The target was an ABM domain-containing protein from Rhodobacterales.

Target sequence: MTEAVIIELQPLPGQYTRLAVLVKQMVEQVREYPGCLQADTLLAPDRNEIAIFQRWETAEAFSDYLIWRSKQEDFAQLHTLLAAEPGFKSFALGTGA

Starting antibody Fv, with heavy (HC) and light (LC) chains each numbered sequentially: VH: EVQLVQSGAEVKKPGSSVKVSCKASGGNFRKYRISWVRQAPGQGLEWMGGILPRYDSENYAQKFQGRVTITADESTSTAYMELSSLRSEDTAVYYCARRRSGGAKKDGVSWGQGTLVTVSS VL: NFMLTQPHSVSESPGKTVTISCTRSSGSIGSSSVYWYQQRPGSAPTTVIYRNNKRPSGVPDRFSGSIDSSSNSASLTISGLKTEDEADYYCQSFDYSRIAEVFGGGTKLTVL

Backbone model:
């Protein structure tokens, strides 16, 4: 059912650039994780906003990825740069799939 | 077809530990998440934790953090759940479950037969 | 953290239709997939619905699942009830923020 996920990240004041660098590294890794079809970083520095767009074969592949990610040192580092817990929004792909 | 076979029932004393095994057959063991779920008599299903065998990546329910250890052995296609410092309220049937992922014809969760652990003095 | 709340019990006559609700306490029910399990006494659970509304092979089409975003709930609907449908039913979802599986409390279905 879930084929796309948007992960919304709220940087702490002054942490936008550091968060963007860390997210870029994490996105490069997730692209190689089994079941990941696509992952892109979305930047909006004028709104102090970073998001990650990901496409997955299944919602279960995404949850498996999160379990693996939670064991990595960069996951703990990510939380030190955030004002709030990451937001997760799931989508089905629209027309053209 | 995925089949999960668990170790047999155990009777334990308070303060001891139990280790339940879950042998998987029919599928790629390292690829699929194994979850552990328990059910006390007359109660609902309660998630304890799980593991991704490919990466030895485990996660635990907060309630069991510090008391549960979940491991996997790819060479035998077997997952293990060890619960320590047993108390009477840990008396339950313990299930392993394997989530199928990807585009398989039958997407769902395969369950083991359950292992009764009785904790009594 | 969210919880999934189910009614403790429901009952209905053979041949009728029953709906079992599964209400998510915070965040959207649509944020992750919902599974439904059937458990007969003395047996391990079996899957009757996966990914909100899909049936595994061998599950009759009188079992259906749905999502209602306005009530923030999932539902399992069983039409043409048979006495063999008498069981406990559990919903289950995944909490991405806590990286945890979440089960509903279970519903005992009685077929009278």
């Amino acid at each position: 059912m879930t084929e796309a996920v948007i992960i919304e990240l709220q940087p702490l004041p002054g942490q936008y650039t550091r968060l963007a660098v860390l997210v870029k590294q994490m996105v490069e890794q997730v692209r190689e994780y089994p079941g990941c079809l696509q992952a892109d970083t979305l930047l909006a520095p004028d709104r102090n906003e970073i998001a990650i767009f990901q496409r997955w074969e299944t919602a279960e592949a995404f949850s498996d990825y999160l379990i693996w990610r939670s064991k990595q040192e960069d996951f703990a580092q990510l939380h030190t740069l955030l004002a709030a817990e990451p937001g997760f929004k799931s989508f089905a792909l629209g027309t053209g799939a | 077809e995925v089949q999960l076979v668990q170790s047999g029932a155990e009777v334990k004393k308070p303060g001891s530990s139990v280790k339940v095994s879950c042998k998987a057959s029919g599928g790629n063991f390292r690829k699929y998440r194994i979850s552990w779920v328990r059910q006390a008599p007359g109660q609902g299903l309660e998630w304890m934790g799980g593991i991704l065998p490919r990466y030895d990546s485990e996660n635990y329910a907060q309630k069991f953090q510090g008391r549960v250890t979940i491991t996997a052995d790819e060479s035998t296609s077997t997952a293990y759940m060890e619960l320590s410092s047993l108390r009477s309220e840990d008396t339950a049937v313990y299930y392993c479950a394997r989530r199928r992922s990807g585009g398989a014809k039958k997407d769902g969760v395969s369950w083991g037969q359950g292992t009764l652990v009785t904790v009594s003095s | 953290n969210f919880m999934l709340t189910q009614p403790h019990s429901v009952s209905e006559s053979p041949g009728k239709t029953v709906t079992i609700s599964c209400t998510r306490s915070s965040g959207s029910i649509g944020s992750s997939s919902v599974y439904w399990y059937q458990q007969r006494p003395g047996s391990a659970p079996t899957t009757v619905i996966y990914r909100n509304n899909k049936r595994p092979s061998g599950v009759p089409d009188r079992f259906s699942g749905s999502i209602d975003s306005s009530s923030n709930s999932a539902s399992l609907t069983i039409s043409g009830l048979k006495t063999e449908d008498e069981a406990d039913y559990y919903c289950q979802s995944f909490d991405y923020s806590r990286i945890a599986e979440v089960f509903g409390g279970g519903t005992k279905l009685t077929v009278l």

All structures and binding changes were computed rather than measured, and reflect how a structure prediction model judged each variant's interface.

## Round 1: HC Ser101

The first mutation put threonine in place of HC Ser101, a CDR-H3 residue with no consistent target contact. Predicted binding was greatly reduced from the starting design. The model could not place the antibody reliably, so no contacts explained why one added methyl group cost so much.

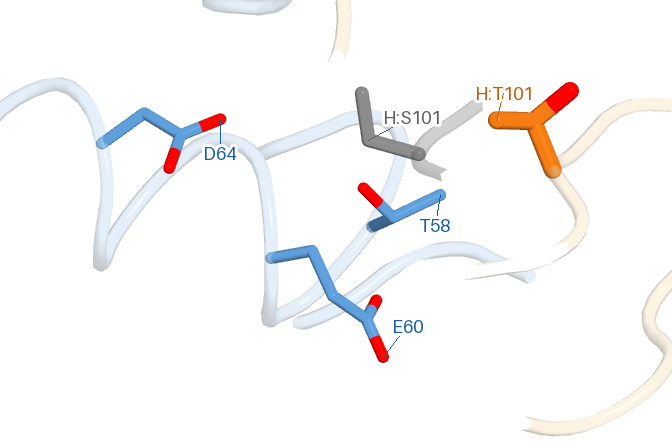
Threonine (orange) in place of HC Ser101 (gray), with target Thr58, Glu60 and Asp64 (blue). Dashes in these pictures mark polar contacts in a single prediction; the text goes by what most predictions agree on, which may be fewer bonds.

## Round 2: HC Ser101 and Asp107

Threonine in place of HC Ser101 was paired with phenylalanine in place of HC Asp107, which also lacked a lasting contact. Predicted binding was essentially unchanged, and the starting design stayed. Neither new residue engaged the target steadily, and HC Leu52 lost its contact with target Trp68. HC Phe107 apparently offset the threonine's cost, perhaps by altering the loop's conformation.

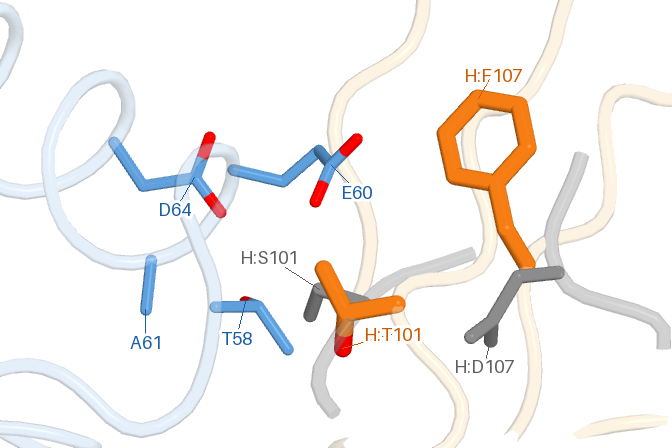
Threonine in place of HC Ser101 and phenylalanine in place of HC Asp107, with target Thr58, Glu60, Ala61 and Asp64.

## Round 3: LC Ser31 and Phe94

Asparagine went in place of LC Ser31, which had a backbone hydrogen bond with target Ser90, and leucine in place of LC Phe94, which lay against target Ser63 and Ile67. The variant ranked far lower and gave no dependable structure. Leucine may have covered the helix less well than the flat ring, though either mutation could have been responsible.

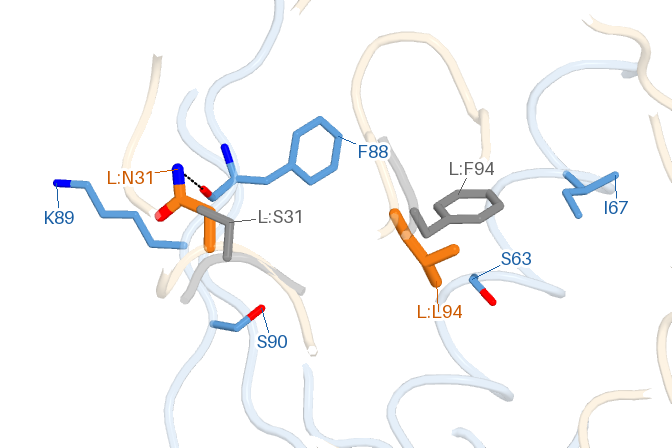
Asparagine in place of LC Ser31 and leucine in place of LC Phe94, with target Ser63, Ile67, Phe88, Lys89 and Ser90.

## Round 4: HC Tyr55 and LC Ile99

This round put leucine in place of HC Tyr55, which touched target Tyr33 and Trp68, and tyrosine in place of LC Ile99, which nestled among target Leu66, Ile67 and Phe75. Computed binding went down sharply, leaving the binding mode uncertain. Lost aromatic packing at the first site or crowding at the second could have accounted for it.

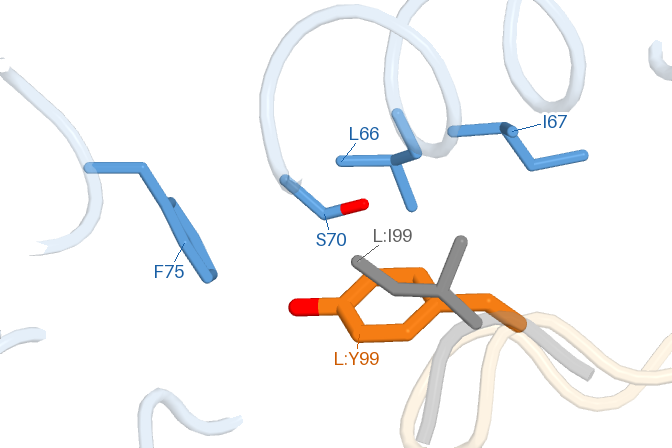
Tyrosine in place of LC Ile99, with target Leu66, Ile67, Ser70 and Phe75.

## Round 5: HC Tyr55 and LC Arg51

Tryptophan in place of HC Tyr55, beside target Tyr33 and Trp68, came with isoleucine in place of LC Arg51, which touched target Thr58 and formed a salt bridge with Glu60. By the model, this antibody was far less likely to bind. No trustworthy complex emerged. Isoleucine could not replace the charge pairing, a plausible cause, but the larger ring may also have fitted poorly.

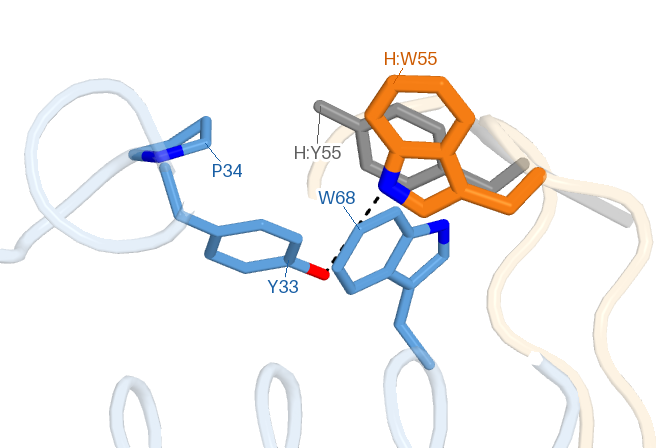
Tryptophan in place of HC Tyr55, with target Tyr33, Pro34 and Trp68.

## Round 6: HC Ser57 and Asp107

Alanine went in place of HC Ser57, which grazed target Ile67, Trp68 and Lys71, and phenylalanine in place of HC Asp107, which had no regular partner on the target. Predicted binding improved, making this the best design so far. HC Ala57 brushed the same residues and HC Phe107 made no persistent contact, so the contacts did not explain the gain. Shedding a negative charge near an acidic target surface may have helped, but neither mutation was tested alone.

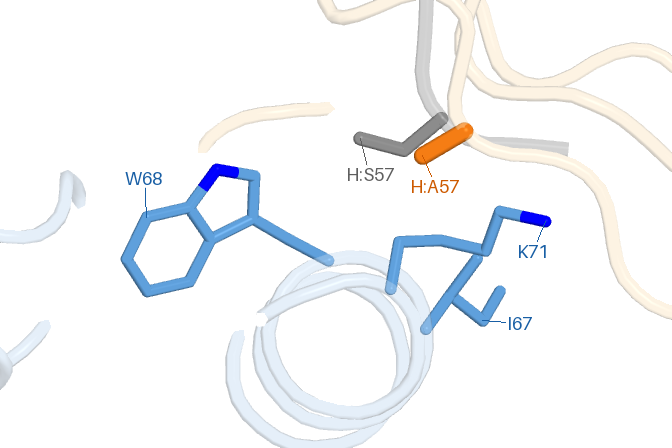
Alanine in place of HC Ser57, with target Ile67, Trp68 and Lys71.

## Round 7: HC Gly103

Alanine was tried in place of HC Gly103, which skimmed target Pro34, Gly35, Glu57, Thr58 and Ala61. The variant ranked about level with the best design so far and was not kept. The alanine made no stable contact, suggesting that this position tolerated a methyl group without profiting from it.

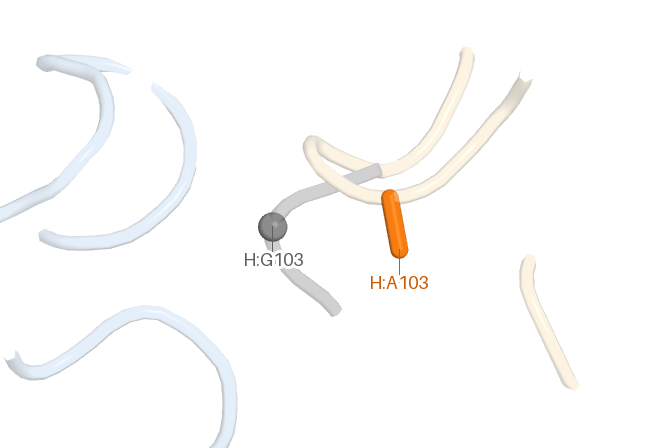
Alanine in place of HC Gly103, with the old binder laid onto the new pose and no target residue near enough to draw.

## Round 8: LC Ile99

Leucine went in place of LC Ile99, the CDR-L3 residue against target Leu66, Ile67 and Phe75. Computed binding fell steeply. Of those partners, leucine kept only Leu66. New contacts from HC Ser101 to target Glu60 and Asp64, and from HC Gly103 to target Glu57, did not compensate. Since the two side chains are isomers, this hydrophobic patch probably depended on isoleucine's shape, a reading consistent with round 4.

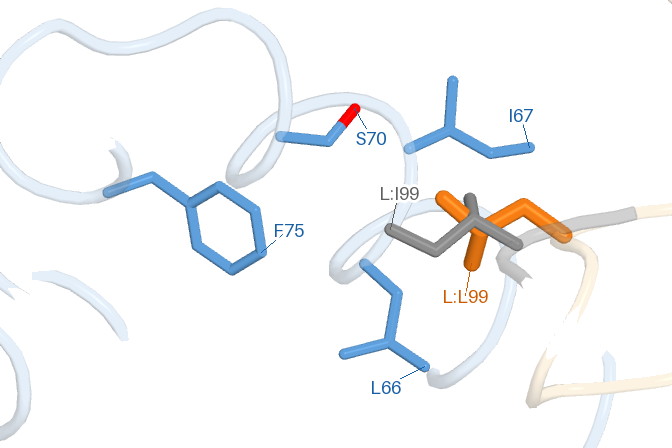
Leucine in place of LC Ile99, with target Leu66, Ile67, Ser70 and Phe75.

## Round 9: HC Leu52 and LC Ser33

The mutations were tryptophan in place of HC Leu52, which rested on target Asp64, Ile67 and Trp68, and arginine in place of LC Ser33, which hydrogen-bonded to target Glu60. The pair ranked much worse, and the model found no convincing placement. Both replacements were considerably larger, so either may have overfilled its site, even though arginine's charge complemented the glutamate.

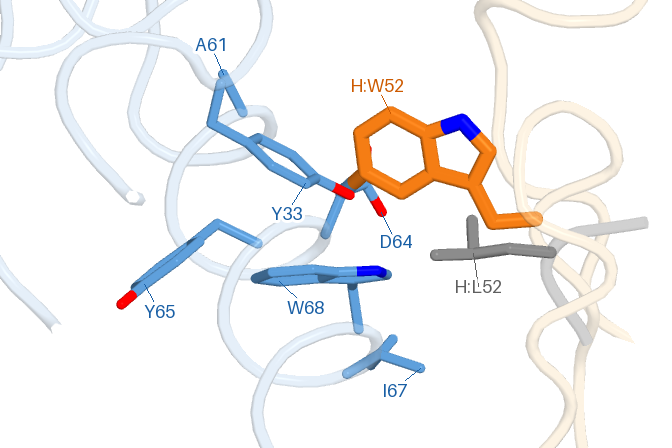
Tryptophan in place of HC Leu52, with target Tyr33, Asp64, Ile67 and Trp68 among the residues drawn.

## Round 10: HC Gly102

Valine was put in place of HC Gly102, which made a backbone hydrogen bond to target Asp64. Computed binding went up, and the mutation joined those from round 6. Valine traded that bond for packing against target Pro34, while neighboring HC Ser101 gained a backbone hydrogen bond to target Thr58 and contacts with Glu60 and Ala61. The valine likely supplied a nonpolar partner for the proline ring and steadied a flexible loop against the target.

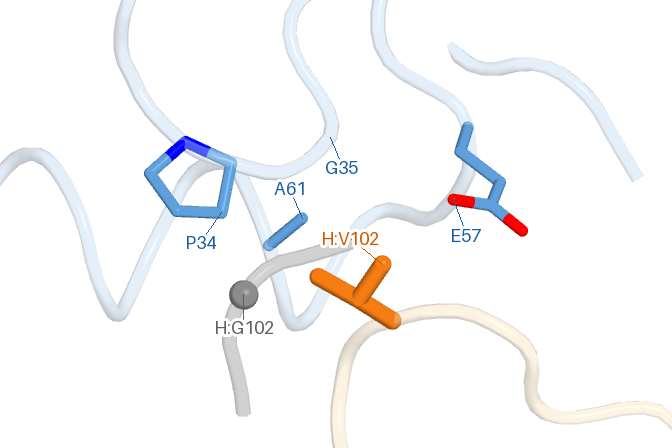
Valine in place of HC Gly102, with the old binder overlaid on the new pose beside target Pro34, Gly35, Glu57 and Ala61.

## Round 11: HC Leu52 and LC Lys54

Methionine in place of HC Leu52, over target Asp64, Ile67 and Trp68, accompanied glutamate in place of LC Lys54, which had no sustained target contact. Predicted binding was severely reduced, and the complex was too uncertain to read. Leucine's compact shape may have mattered, as it may have in round 9, or the acidic target surface may have repelled the glutamate.

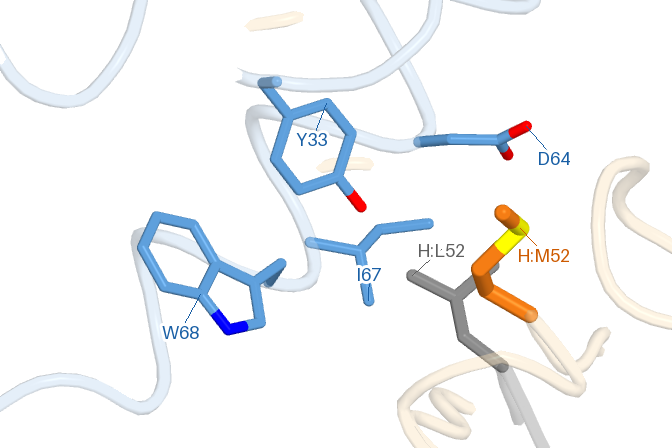
Methionine in place of HC Leu52, with target Tyr33, Asp64, Ile67 and Trp68.

## Round 12: HC Arg33

Aspartate went in place of HC Arg33. On the target, this CDR-H1 arginine hydrogen-bonded to Ser63 and the Glu60 backbone, formed a salt bridge with Asp64 and leaned on Ile67. The model rated the variant much less likely to bind. Aspartate held none of those contacts, and HC Ser101 lost its hold on target Thr58, Glu60 and Ala61. A short acidic side chain probably could not reach target Ile67 and was repelled by the nearby carboxylates.

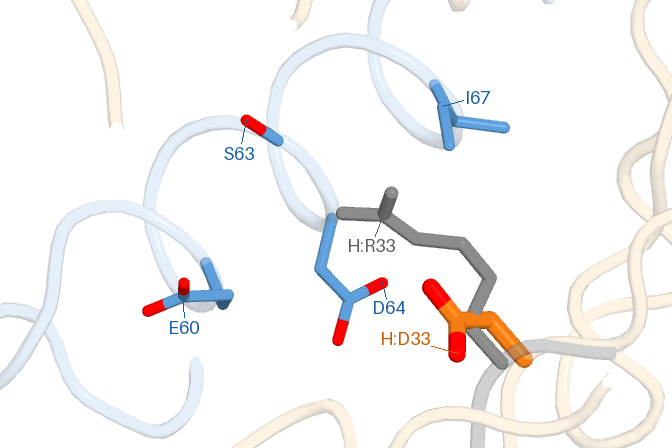
Aspartate in place of HC Arg33, with target Glu60, Ser63, Asp64 and Ile67.

## Round 13: HC Ser101 and LC Ser31

Glutamine went in place of HC Ser101, by then hydrogen-bonded to target Thr58 and Asp64 and touching Glu60 and Ala61. With it came tyrosine in place of LC Ser31, the partner of target Ser90. This variant ranked lower. Glutamine touched only target Thr58, whereas tyrosine kept the backbone bond and added contact with target Lys89. HC Val102, LC Arg51 and LC Phe94 lost their packing against target Pro34, Glu60 and Ile67, respectively. The longer glutamine may have unseated CDR-H3, although its effect was not isolated.

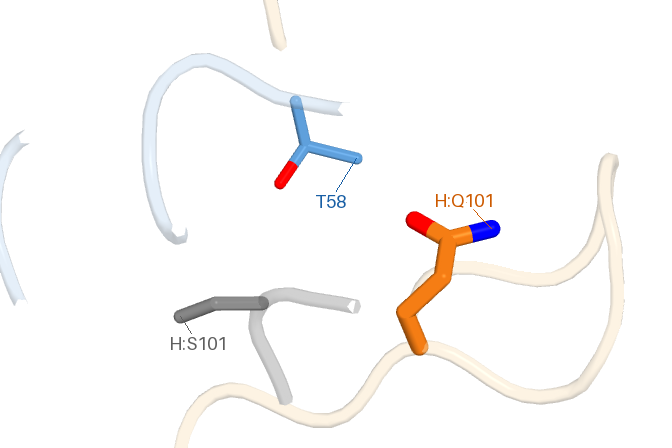
Glutamine in place of HC Ser101, with the old binder superimposed on the new pose beside target Thr58.

## Round 14: HC Arg33 and Ser101

Tyrosine in place of HC Arg33 was combined with threonine in place of HC Ser101. The arginine had engaged target Glu60, Ser63, Asp64 and Ile67, and the serine target Thr58, Glu60, Ala61 and Asp64. The combination ranked higher than the best design so far, and both mutations were carried forward.

HC Tyr33 kept only the contact with target Ile67, and HC Thr101 sat against target Asp64. HC Arg99 gained a salt bridge to that aspartate, and both it and HC Phe107 came to rest on target Glu60. HC Leu52 lost its packing with target Trp68, as did LC Arg51 with target Glu60. One arginine seemingly took over the other's charge pairing, though neither mutation could be credited alone. As in round 2, threonine was tolerated alongside HC Phe107.

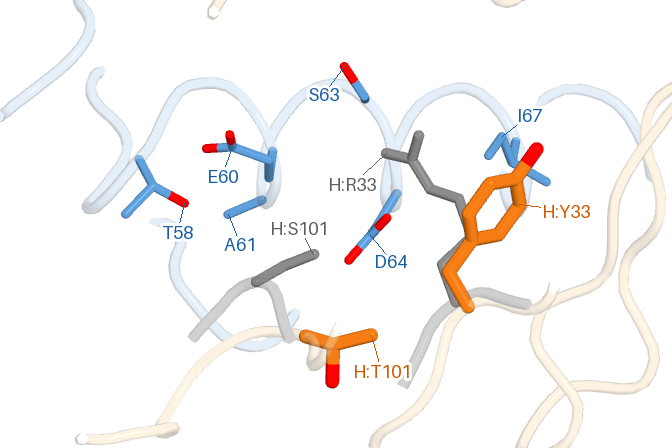
Tyrosine in place of HC Arg33 and threonine in place of HC Ser101, with target Thr58, Glu60, Ala61, Ser63, Asp64 and Ile67.

## Round 15: LC Tyr35 and Phe94

Lysine went in place of LC Tyr35, which both touched and hydrogen-bonded to target Glu60, and serine in place of LC Phe94, which covered target Ser63 and Ile67. Predicted binding was reduced. Lysine formed a salt bridge with target Glu60, but serine only brushed target Ser63. Elsewhere, HC Glu58 gained a backbone hydrogen bond to target Lys71, and LC Ser97 met target Phe88. Losing one or both aromatic rings probably outweighed these additions.

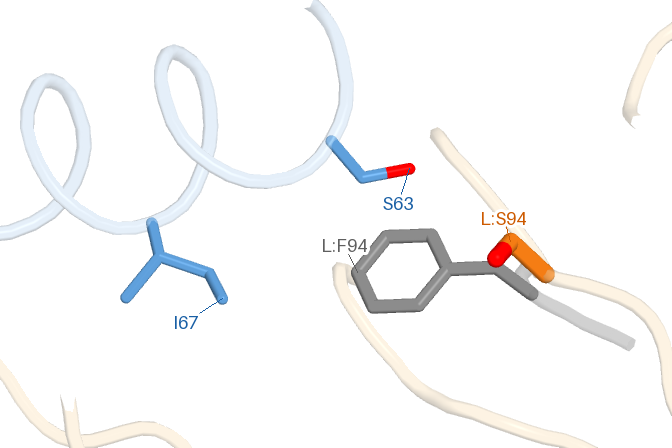
Serine in place of LC Phe94, with target Ser63 and Ile67.

## The resulting design and the target's preferences

The round 14 design was the best overall, ranking far above the start with a confidently predicted interface. Its mutations were HC Tyr33, Ala57, Thr101, Val102 and Phe107, and its LC was unaltered.

Final sequence: VH: EVQLVQSGAEVKKPGSSVKVSCKASGGNFRKYYISWVRQAPGQGLEWMGGILPRYDAENYAQKFQGRVTITADESTSTAYMELSSLRSEDTAVYYCARRRTVGAKKFGVSWGQGTLVTVSS VL: NFMLTQPHSVSESPGKTVTISCTRSSGSIGSSSVYWYQQRPGSAPTTVIYRNNKRPSGVPDRFSGSIDSSSNSASLTISGLKTEDEADYYCQSFDYSRIAEVFGGGTKLTVL

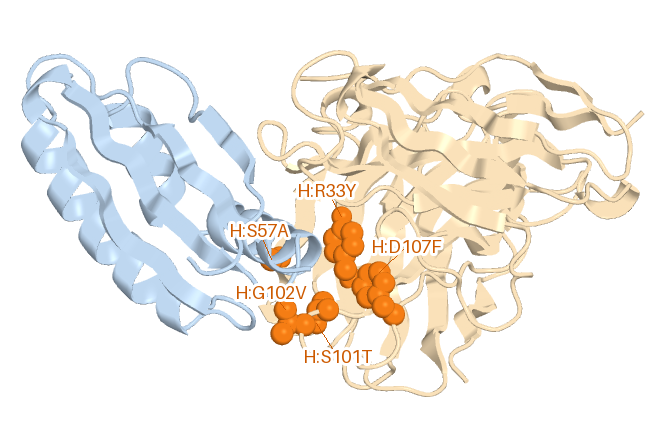
The whole final complex, with the target pale blue, the binder pale orange and side chains that differ from the start as orange spheres.

The predictions favored closely fitted nonpolar and aromatic side chains around target Ile67, which was surrounded by HC Tyr33, Leu52 and Ala57, LC Phe94 and Ile99, and the polar HC Asn59. Two tyrosines extended this surface: HC Tyr55 against target Tyr33 and Trp68, and LC Tyr96 against target Phe62, Leu66 and Phe88.

They also favored positive charges and hydrogen-bond donors facing the target's acids: LC Arg51, Tyr35 and Ser33 at target Glu60, and an arginine, ultimately HC Arg99, at target Asp64. HC Glu58 paired with target Lys71, and LC Ser31 made a backbone bond to target Ser90. CDR-H3 did best with valine at HC 102, against target Pro34, and a small hydroxyl side chain at HC 101, where threonine was accepted only with HC Phe107.

The clearest things to avoid, by the model, were aspartate at HC 33 and even a conservative change of shape at LC Ile99. Replacing HC Leu52, HC Tyr55, LC Arg51 or LC Phe94, or lengthening HC 101, also looked unfavorable, though that evidence came only from paired mutations.